Client: Which surface does this minibinder cover on its target, a bacterial N-acetyltransferase domain-containing protein?

The target sequence is: MALTIRAADAADLPGLRALFLATRRETYPWLAPDSLREADLDAQTEGERLWVALGAGDELAGFVSLWQPDGFIHHLYVGRDWRRQGVARALLRALPGWPATRYRLKCLRRNAAALAFYQACGFVEMGAGTGEDGDYLLLESRGDLPLGAEA

The starting binder is: RTVAEHKDEIRRFLEDEAVKEAYKRRLKRNGRSYEEMMRRLDEDDNEDYLEYFALTLRILAARQQ

The predicted pose of the binder on its target:
Amino acid sequence: MALTIRAADAADLPGLRALFLATRRETYPWLAPDSLREADLDAQTEGERLWVALGAGDELAGFVSLWQPDGFIHHLYVGRDWRRQGVARALLRALPGWPATRYRLKCLRRNAAALAFYQACGFVEMGAGTGEDGDYLLLESRGDLPLGAEA
Amino acid sequence: RTVAEHKDEIRRFLEDEAVKEAYKRRLKRNGRSYEEMMRRLDEDDNEDYLEYFALTLRILAARQQ
């Protein structure tokens, strides 16, 4: 399966909003469905750079958002049907200067699958805290990936 | 346009206390210090980094209106 990774444009927004909403509803099932909105994407990514991953038939498979002034990866989302197919790794590899440039992100402590993925991609723990969504680990990319690590 | 012009624009935006505090709040949330990032600004001549830094601060400034 070939993936196309490119910078997002305005035409991508409807699909990005839908993916963002669907993923958040899956991640936060205890929240009332109508408390989560497609437009939350716009607020959550204001001032951020976005890249999209497109699969077969130009279907949106995932996206990554970056706050450039400090190299912070805010969102890295992969659609349910596209998981475990290397989409998240391909998105990370598209970030400017990857893997030499170091990026940081927060990963919820309870999200074991995401944490395992980031560790396999060479992220290391830099700290921990508690945020709006619960306890998190602060992770930083180190610029080398273990031989044979694939997502 | 040039590296120097982008750096000057960034510094000008950060002279506005509301913009500076919004930037600092984001840095604190992301585990970075303002002092660390000001050192990077002085030392880093990467045009892509500086261009998007400046663009992001312009957006931040517009929201402080």

Consultant: It covers a patch around target Trp67, Pro69 and Asp70, plus the stretch from Glu46 to Arg49, mainly using its second and fourth helices. All structures and outcomes here are computed, not measured. Each candidate is compared with the parent, the best design so far.

Client: Binder Arg26, in helix 2, forms a salt bridge with target Glu48 and rests against Trp67. Does Arg26 to Lys push predicted affinity up or down?

Consultant: Down. Lysine keeps the contact with target Trp67 but loses the bridge, perhaps because its reach is too short in this parent.

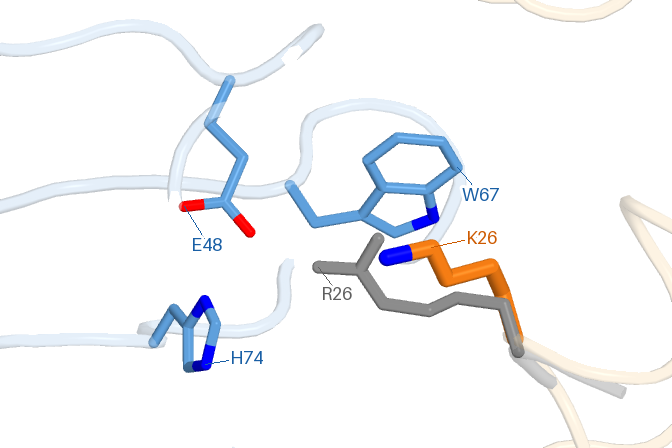
Binder Arg26 to Lys, with the old side chain gray, the new one orange, and target Glu48, Trp67 and His74 blue. Each close-up shows one of several predicted models, with close polar atoms joined by dashes; the text follows the consensus of the predictions, so the two can differ.

Client: True or false: Arg26 to His, at that same bridging position, would boost predicted affinity.

Consultant: False; it falls sharply, and no reliable binding arrangement emerges. Histidine is shorter and mostly uncharged, so it is probably a poor partner for target Glu48.

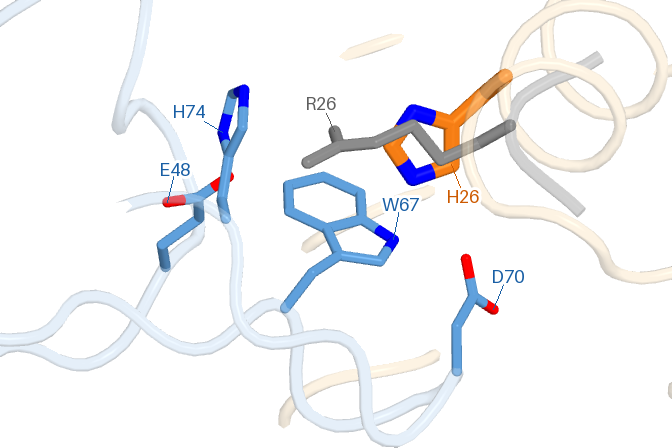
Binder Arg26 to His, with target Glu48, Trp67, Asp70 and His74.

Client: Binder Arg29 has a backbone hydrogen bond to target Lys106, Tyr52 contacts target Arg49 and Gln68, and Thr56 meets target Trp67 and Pro69. Claim: combining Arg29 to Leu, Tyr52 to Trp and Thr56 to Asn improves modelled binding. Agree or disagree?

Consultant: Disagree; it is predicted to bind far worse. The binder's placement becomes uncertain, and no single replacement can be blamed.

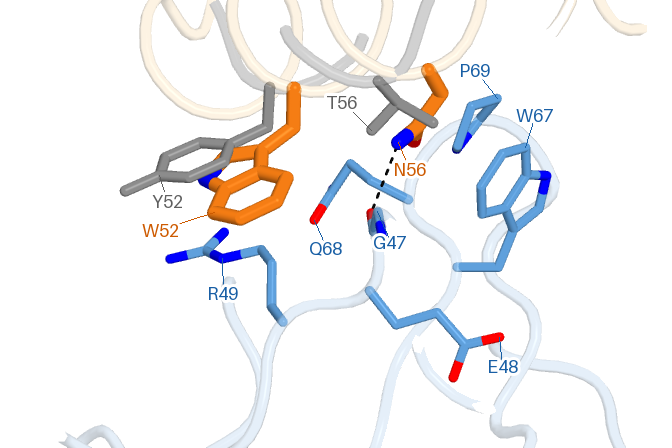
Binder Thr56 to Asn and Tyr52 to Trp, with target Arg49, Trp67, Gln68 and Pro69.

Client: Binder Leu60, in helix 4, only grazes target Trp67. Which way does Leu60 to Tyr move predicted affinity?

Consultant: Up, and this candidate becomes the parent. Tyrosine lies against target Trp67 and hydrogen-bonds to it, while binder Leu27 also gains contact there. The longer, hydroxyl-tipped side chain seems to reach where leucine hardly could.

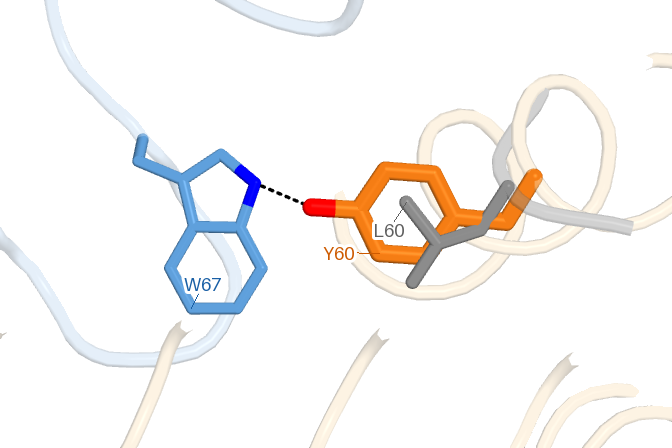
Binder Leu60 to Tyr, with target Trp67.

Client: In this parent, binder Arg26 contacts target Glu48 and Trp67 and hydrogen-bonds to His74. True or false: Arg26 to Lys raises expected affinity here.

Consultant: False; it drops steeply, leaving no dependable model of the complex. Lysine may be unable to reproduce arginine's branched hydrogen bonding in these surroundings.

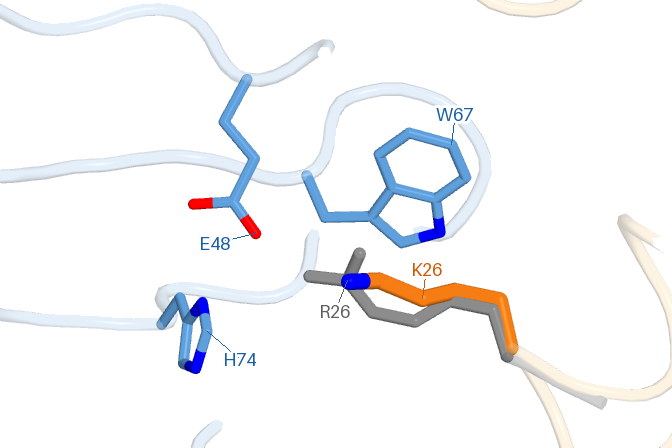
Binder Arg26 to Lys, with target Glu48, Trp67 and His74.

Client: Binder Gly31, in the loop after helix 2, brushes target Arg104. Would you agree that Gly31 to Glu makes a better predicted binder?

Consultant: No, a much worse one, with no settled placement. The loop may need glycine's small size or backbone freedom.

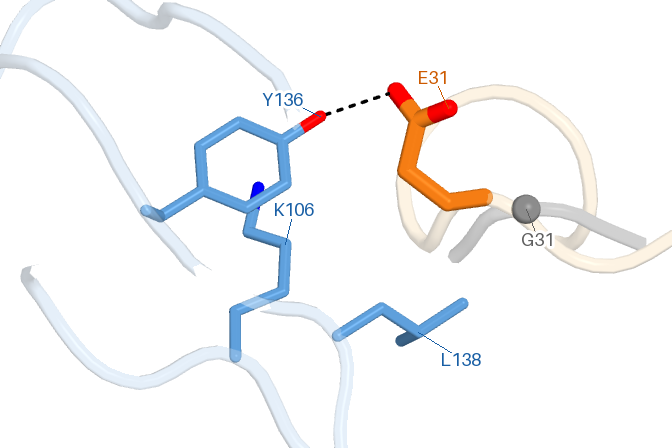
Binder Gly31 to Glu, with target Lys106, Tyr136 and Leu138.

Client: Binder Leu27 sits against target Trp67 and Asp70. Does Leu27 to Asn send computed affinity up or down?

Consultant: Far down, and the new contacts cannot be trusted. A polar amide is probably a poor substitute for leucine's hydrocarbon beside the tryptophan ring.

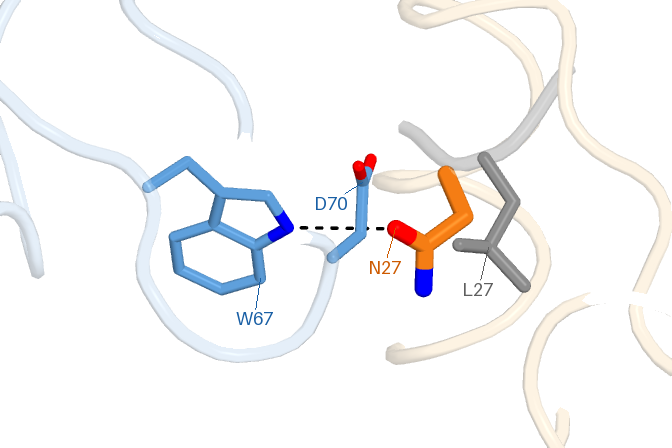
Binder Leu27 to Asn, with target Trp67 and Asp70.

Client: Binder Asp48, in helix 4, forms a salt bridge with target Arg49. True or false: Asp48 to Gln strengthens predicted binding.

Consultant: False; it weakens greatly. Neutral glutamine only skims target Arg49 and Pro96, suggesting that the charge pair matters in this parent.

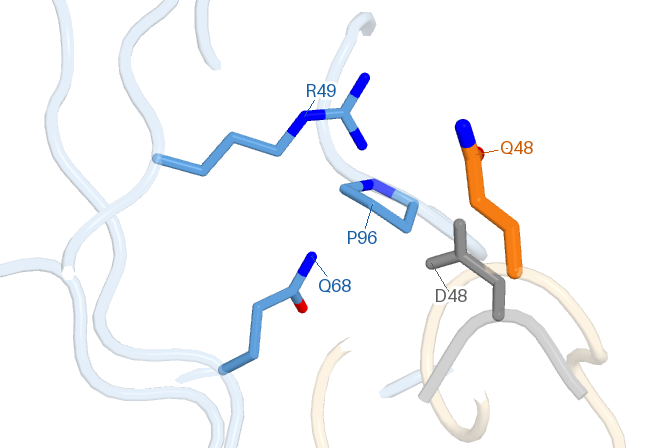
Binder Asp48 to Gln, with target Arg49, Gln68 and Pro96.

Client: Binder Tyr52, Phe53 and Thr56 together cover target Arg49 and Trp67 through Pro69, and the threonine hydrogen-bonds to the backbone of target Gly47. Claim: Tyr52 to Val, Phe53 to Leu and Thr56 to Val jointly improve modelled binding.

Consultant: I disagree; the prediction is far worse, with no convincing bound arrangement. Losing two rings and a hydroxyl may undermine helix 4's contact face, though their effects cannot be separated.

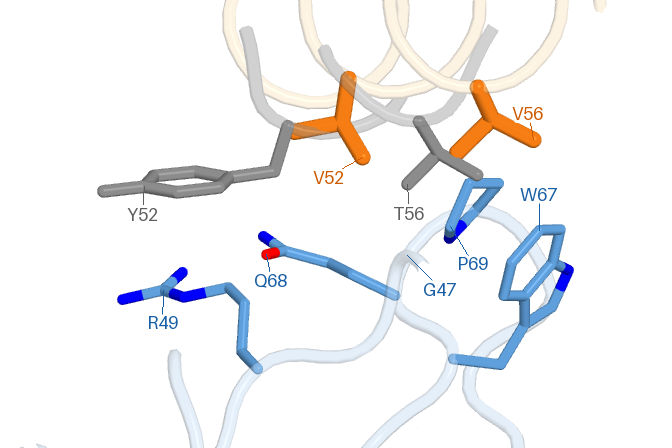
Binder Thr56 to Val and Tyr52 to Val, with target Gly47, Arg49, Trp67, Gln68 and Pro69.

Client: Binder Glu43, in helix 3, has no consistent target contact. What is your view on Glu43 to Arg: up or down?

Consultant: Predicted affinity goes up, making this the new parent. Arginine finds no lasting partner either, so contacts do not explain the gain. Longer-range attraction to the target's acidic residues is one possibility.

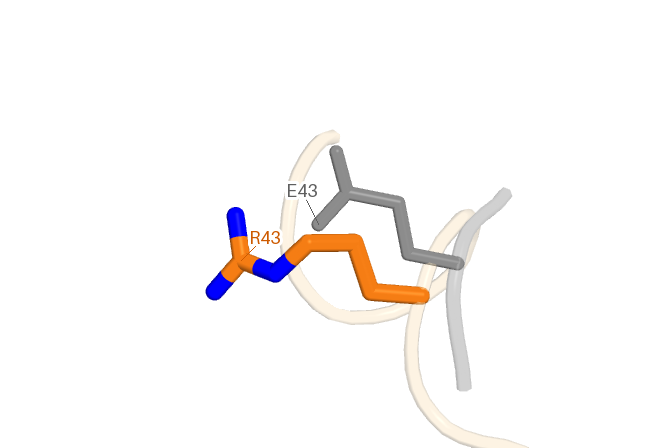
Binder Glu43 to Arg, with no target residue near enough to draw.

Client: Binder Gly31 still just brushes target Arg104. True or false: Gly31 to Glu boosts this parent's expected affinity.

Consultant: False; it again falls heavily, and the binder cannot be placed reliably. The repeat supports the idea that this loop accommodates glutamate poorly.

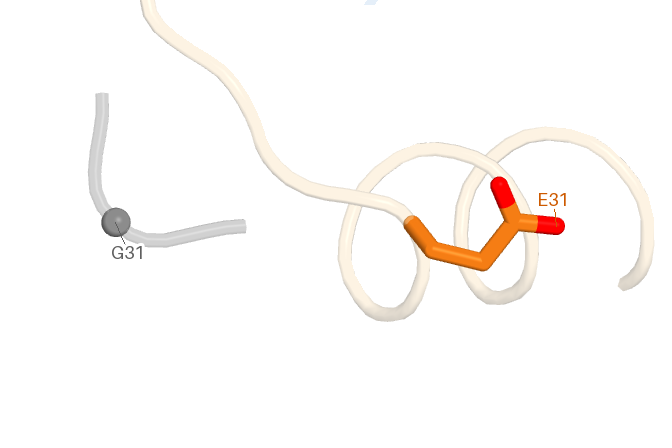
Binder Gly31 to Glu, overlaid on the earlier design's pose, with no target residue near enough to draw.

Client: Binder Ile59, in helix 4, touches target Glu46. Agree or disagree: Ile59 to Val gives a better predicted binder.

Consultant: Disagree; it is about equal, so the parent stays. Valine touches target Glu46 and Gly47, and isoleucine's extra carbon appears dispensable.

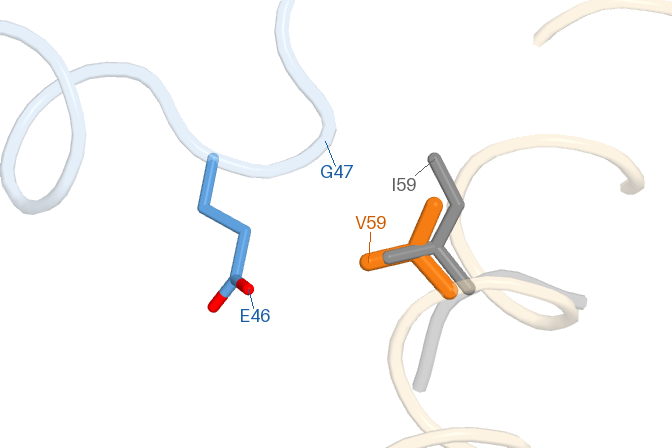
Binder Ile59 to Val, with target Glu46 and Gly47.

Client: Binder Tyr23 contacts target Trp67 and Pro69, and Arg26 still meets target Glu48 and Trp67. Binder Tyr49 lies against target Gln68 and Pro69, hydrogen-bonding to the proline's backbone. Do Tyr23 to Phe, Arg26 to Lys and Tyr49 to Ser together raise or lower predicted affinity?

Consultant: They raise it, and all three carry forward. Phe23 and Lys26 touch target Trp67, the lysine bridges to target Glu48, and Ser49 hardly reaches the surface. Binder Arg32 gains a salt bridge to target Asp70, which binder Leu27 and Asn30 release, and binder Met37 gains target Trp67 and Pro69. The interface seems to resettle in a way that accommodates lysine, but no replacement earns the credit alone.

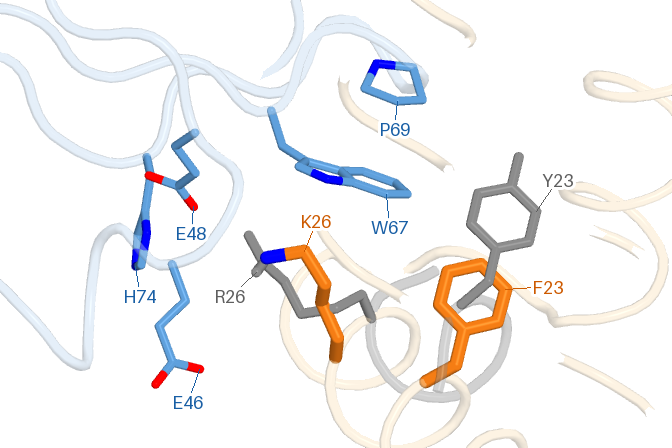
Binder Arg26 to Lys and Tyr23 to Phe, with target Glu46, Glu48, Trp67, Pro69 and His74.

Client: Binder Arg29 retains its backbone bond to target Lys106, Thr56 now hydrogen-bonds to target Trp67, and Tyr60 only grazes target Glu46. True or false: combining Arg29 to His, Thr56 to Val and Tyr60 to Phe increases computed affinity.

Consultant: False; it decreases sharply. His29 keeps the backbone bond, Val56 touches target Trp67 and Pro69, and Phe60 skims that tryptophan. Losing threonine's hydrogen bond may contribute, as may the lost salt bridges from binder Arg32 and Arg40 to target Asp70.

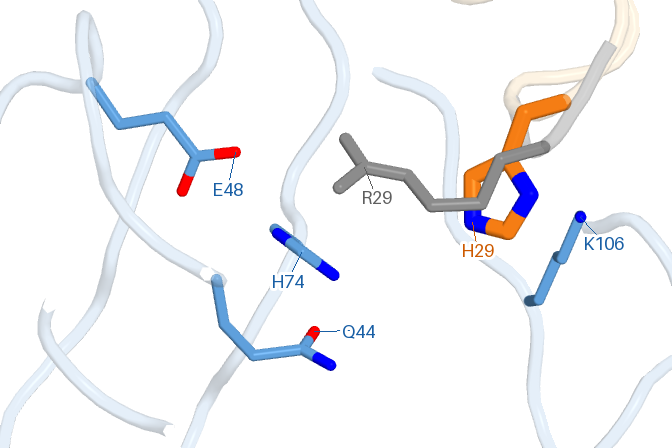
Binder Arg29 to His, with target Gln44, Glu48, His74 and Lys106.

Client: Binder Leu27 contacts target Trp67, Asp48 now only brushes target Arg49 and Gln68, and Leu55 rests on target Gly47. Claim: the candidate with Leu27 to Val, Asp48 to Tyr and Leu55 to Phe beats the parent.

Consultant: Disagree; it is expected to bind far worse. Val27 still reaches target Trp67, but Tyr48 and Phe55 make no stable contact, and binder Arg32 loses its bridge to target Asp70. Several losses may add up.

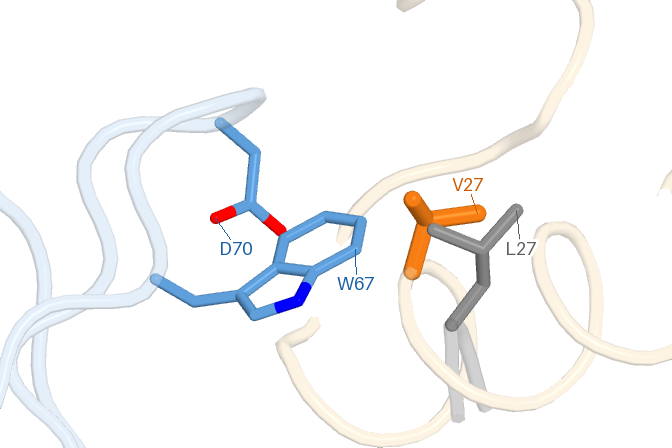
Binder Leu27 to Val, with target Trp67 and Asp70.

Client: Binder Phe53 lies against target Trp67 and Pro69. Is predicted affinity higher or lower with Phe53 to Val?

Consultant: Much lower. Valine touches both, yet binder Arg32 and Arg40 lose their salt bridges to target Asp70, although binder Asn30 regains a hydrogen bond there. The large ring probably fills space and seats the binder as valine cannot.

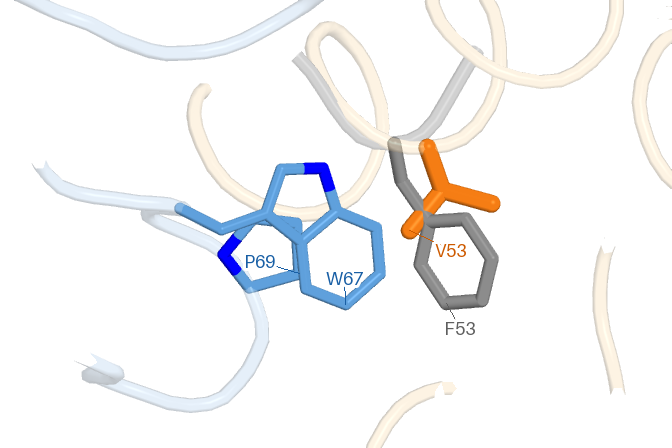
Binder Phe53 to Val, with target Trp67 and Pro69.

Client: Binder Phe23, in helix 2, leans on target Trp67. True or false: Phe23 to Arg improves modelled affinity.

Consultant: False; it plunges, and no trustworthy arrangement remains. A charge is probably costly in this hydrophobic spot.

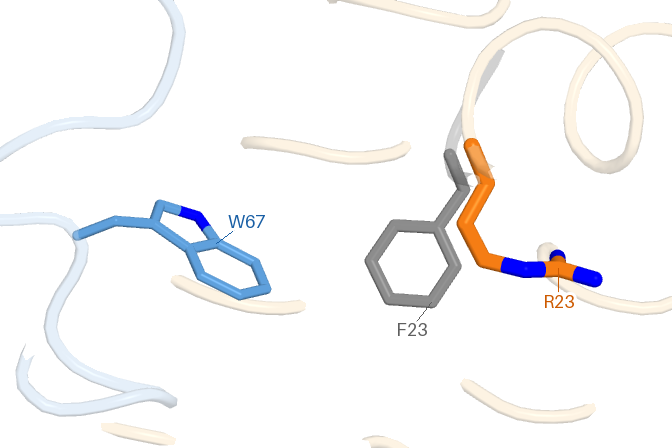
Binder Phe23 to Arg, overlaid on the earlier design's pose, with target Trp67.

Client: At that same contact, I propose that Phe23 to Leu betters the parent. Do you agree?

Consultant: No; predicted binding is about equal, and the parent stays. Leucine still meets target Trp67, suggesting that a ring is unnecessary here.

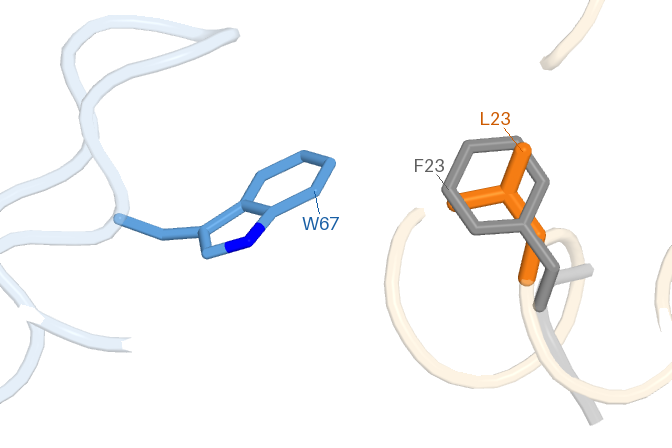
Binder Phe23 to Leu, with target Trp67.

Client: And does Phe23 to Met, again beside target Trp67, push expected affinity up or down?

Consultant: Neither, it seems, so phenylalanine remains. Methionine reaches target Trp67 and Pro69, consistent with this position accepting various sizeable hydrophobic side chains.

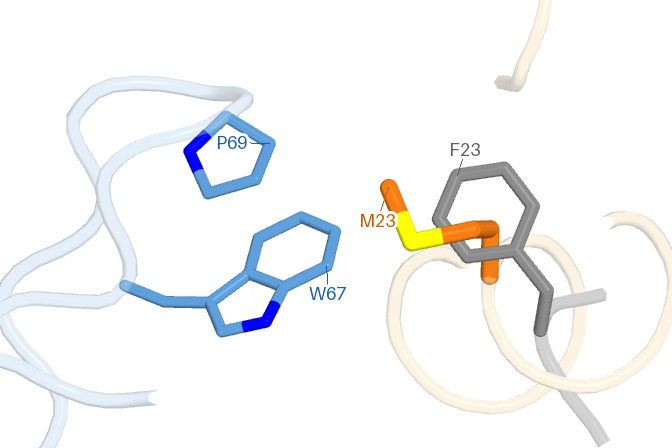
Binder Phe23 to Met, with target Trp67 and Pro69.

Client: Which design is best overall?

Consultant: The one carrying Tyr23 to Phe, Arg26 to Lys, Glu43 to Arg, Tyr49 to Ser and Leu60 to Tyr. It is predicted to bind far better than the start, with a confidently modelled interface.

Its sequence is: RTVAEHKDEIRRFLEDEAVKEAFKRKLKRNGRSYEEMMRRLDRDDNEDSLEYFALTLRIYAARQQ

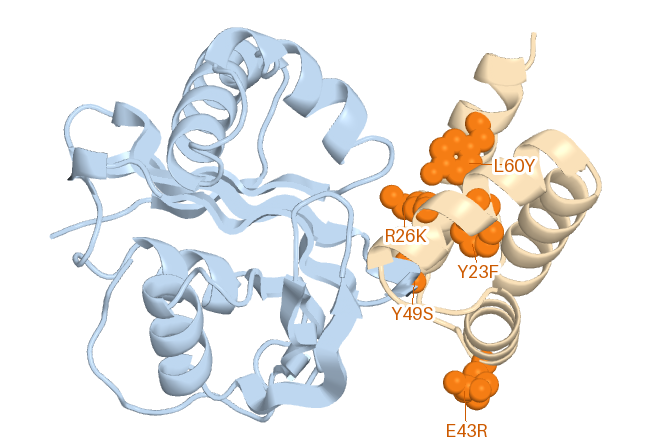
The final complex, with the target pale blue, the binder pale orange, and side chains that differ from the start as orange spheres.

Client: So what does this target want from a binder?

Consultant: The predictions favor hydrophobic cover over target Trp67 and Pro69. On the binder, that means Phe, Leu or Met at 23, leucine at 27 and a large ring at 53, accompanied by Met37 and the hydrogen-bonding Thr56.

Around that core, they favor positive partners for the target's acids: binder Arg32 and Arg40 for target Asp70, and binder Arg63 for target Glu46, though those arginines are never varied. Binder position 26 should bridge to target Glu48, which lysine manages only alongside the replacements at 23 and 49. Tyr60 and Arg43 each help when introduced, although neither has a firm contact in the final model.

The predictions disfavor arginine at binder position 23, histidine at 26, asparagine at 27, glutamate in place of the loop's Gly31, shrinking Phe53 to valine, and neutralizing Asp48 while it pairs with target Arg49.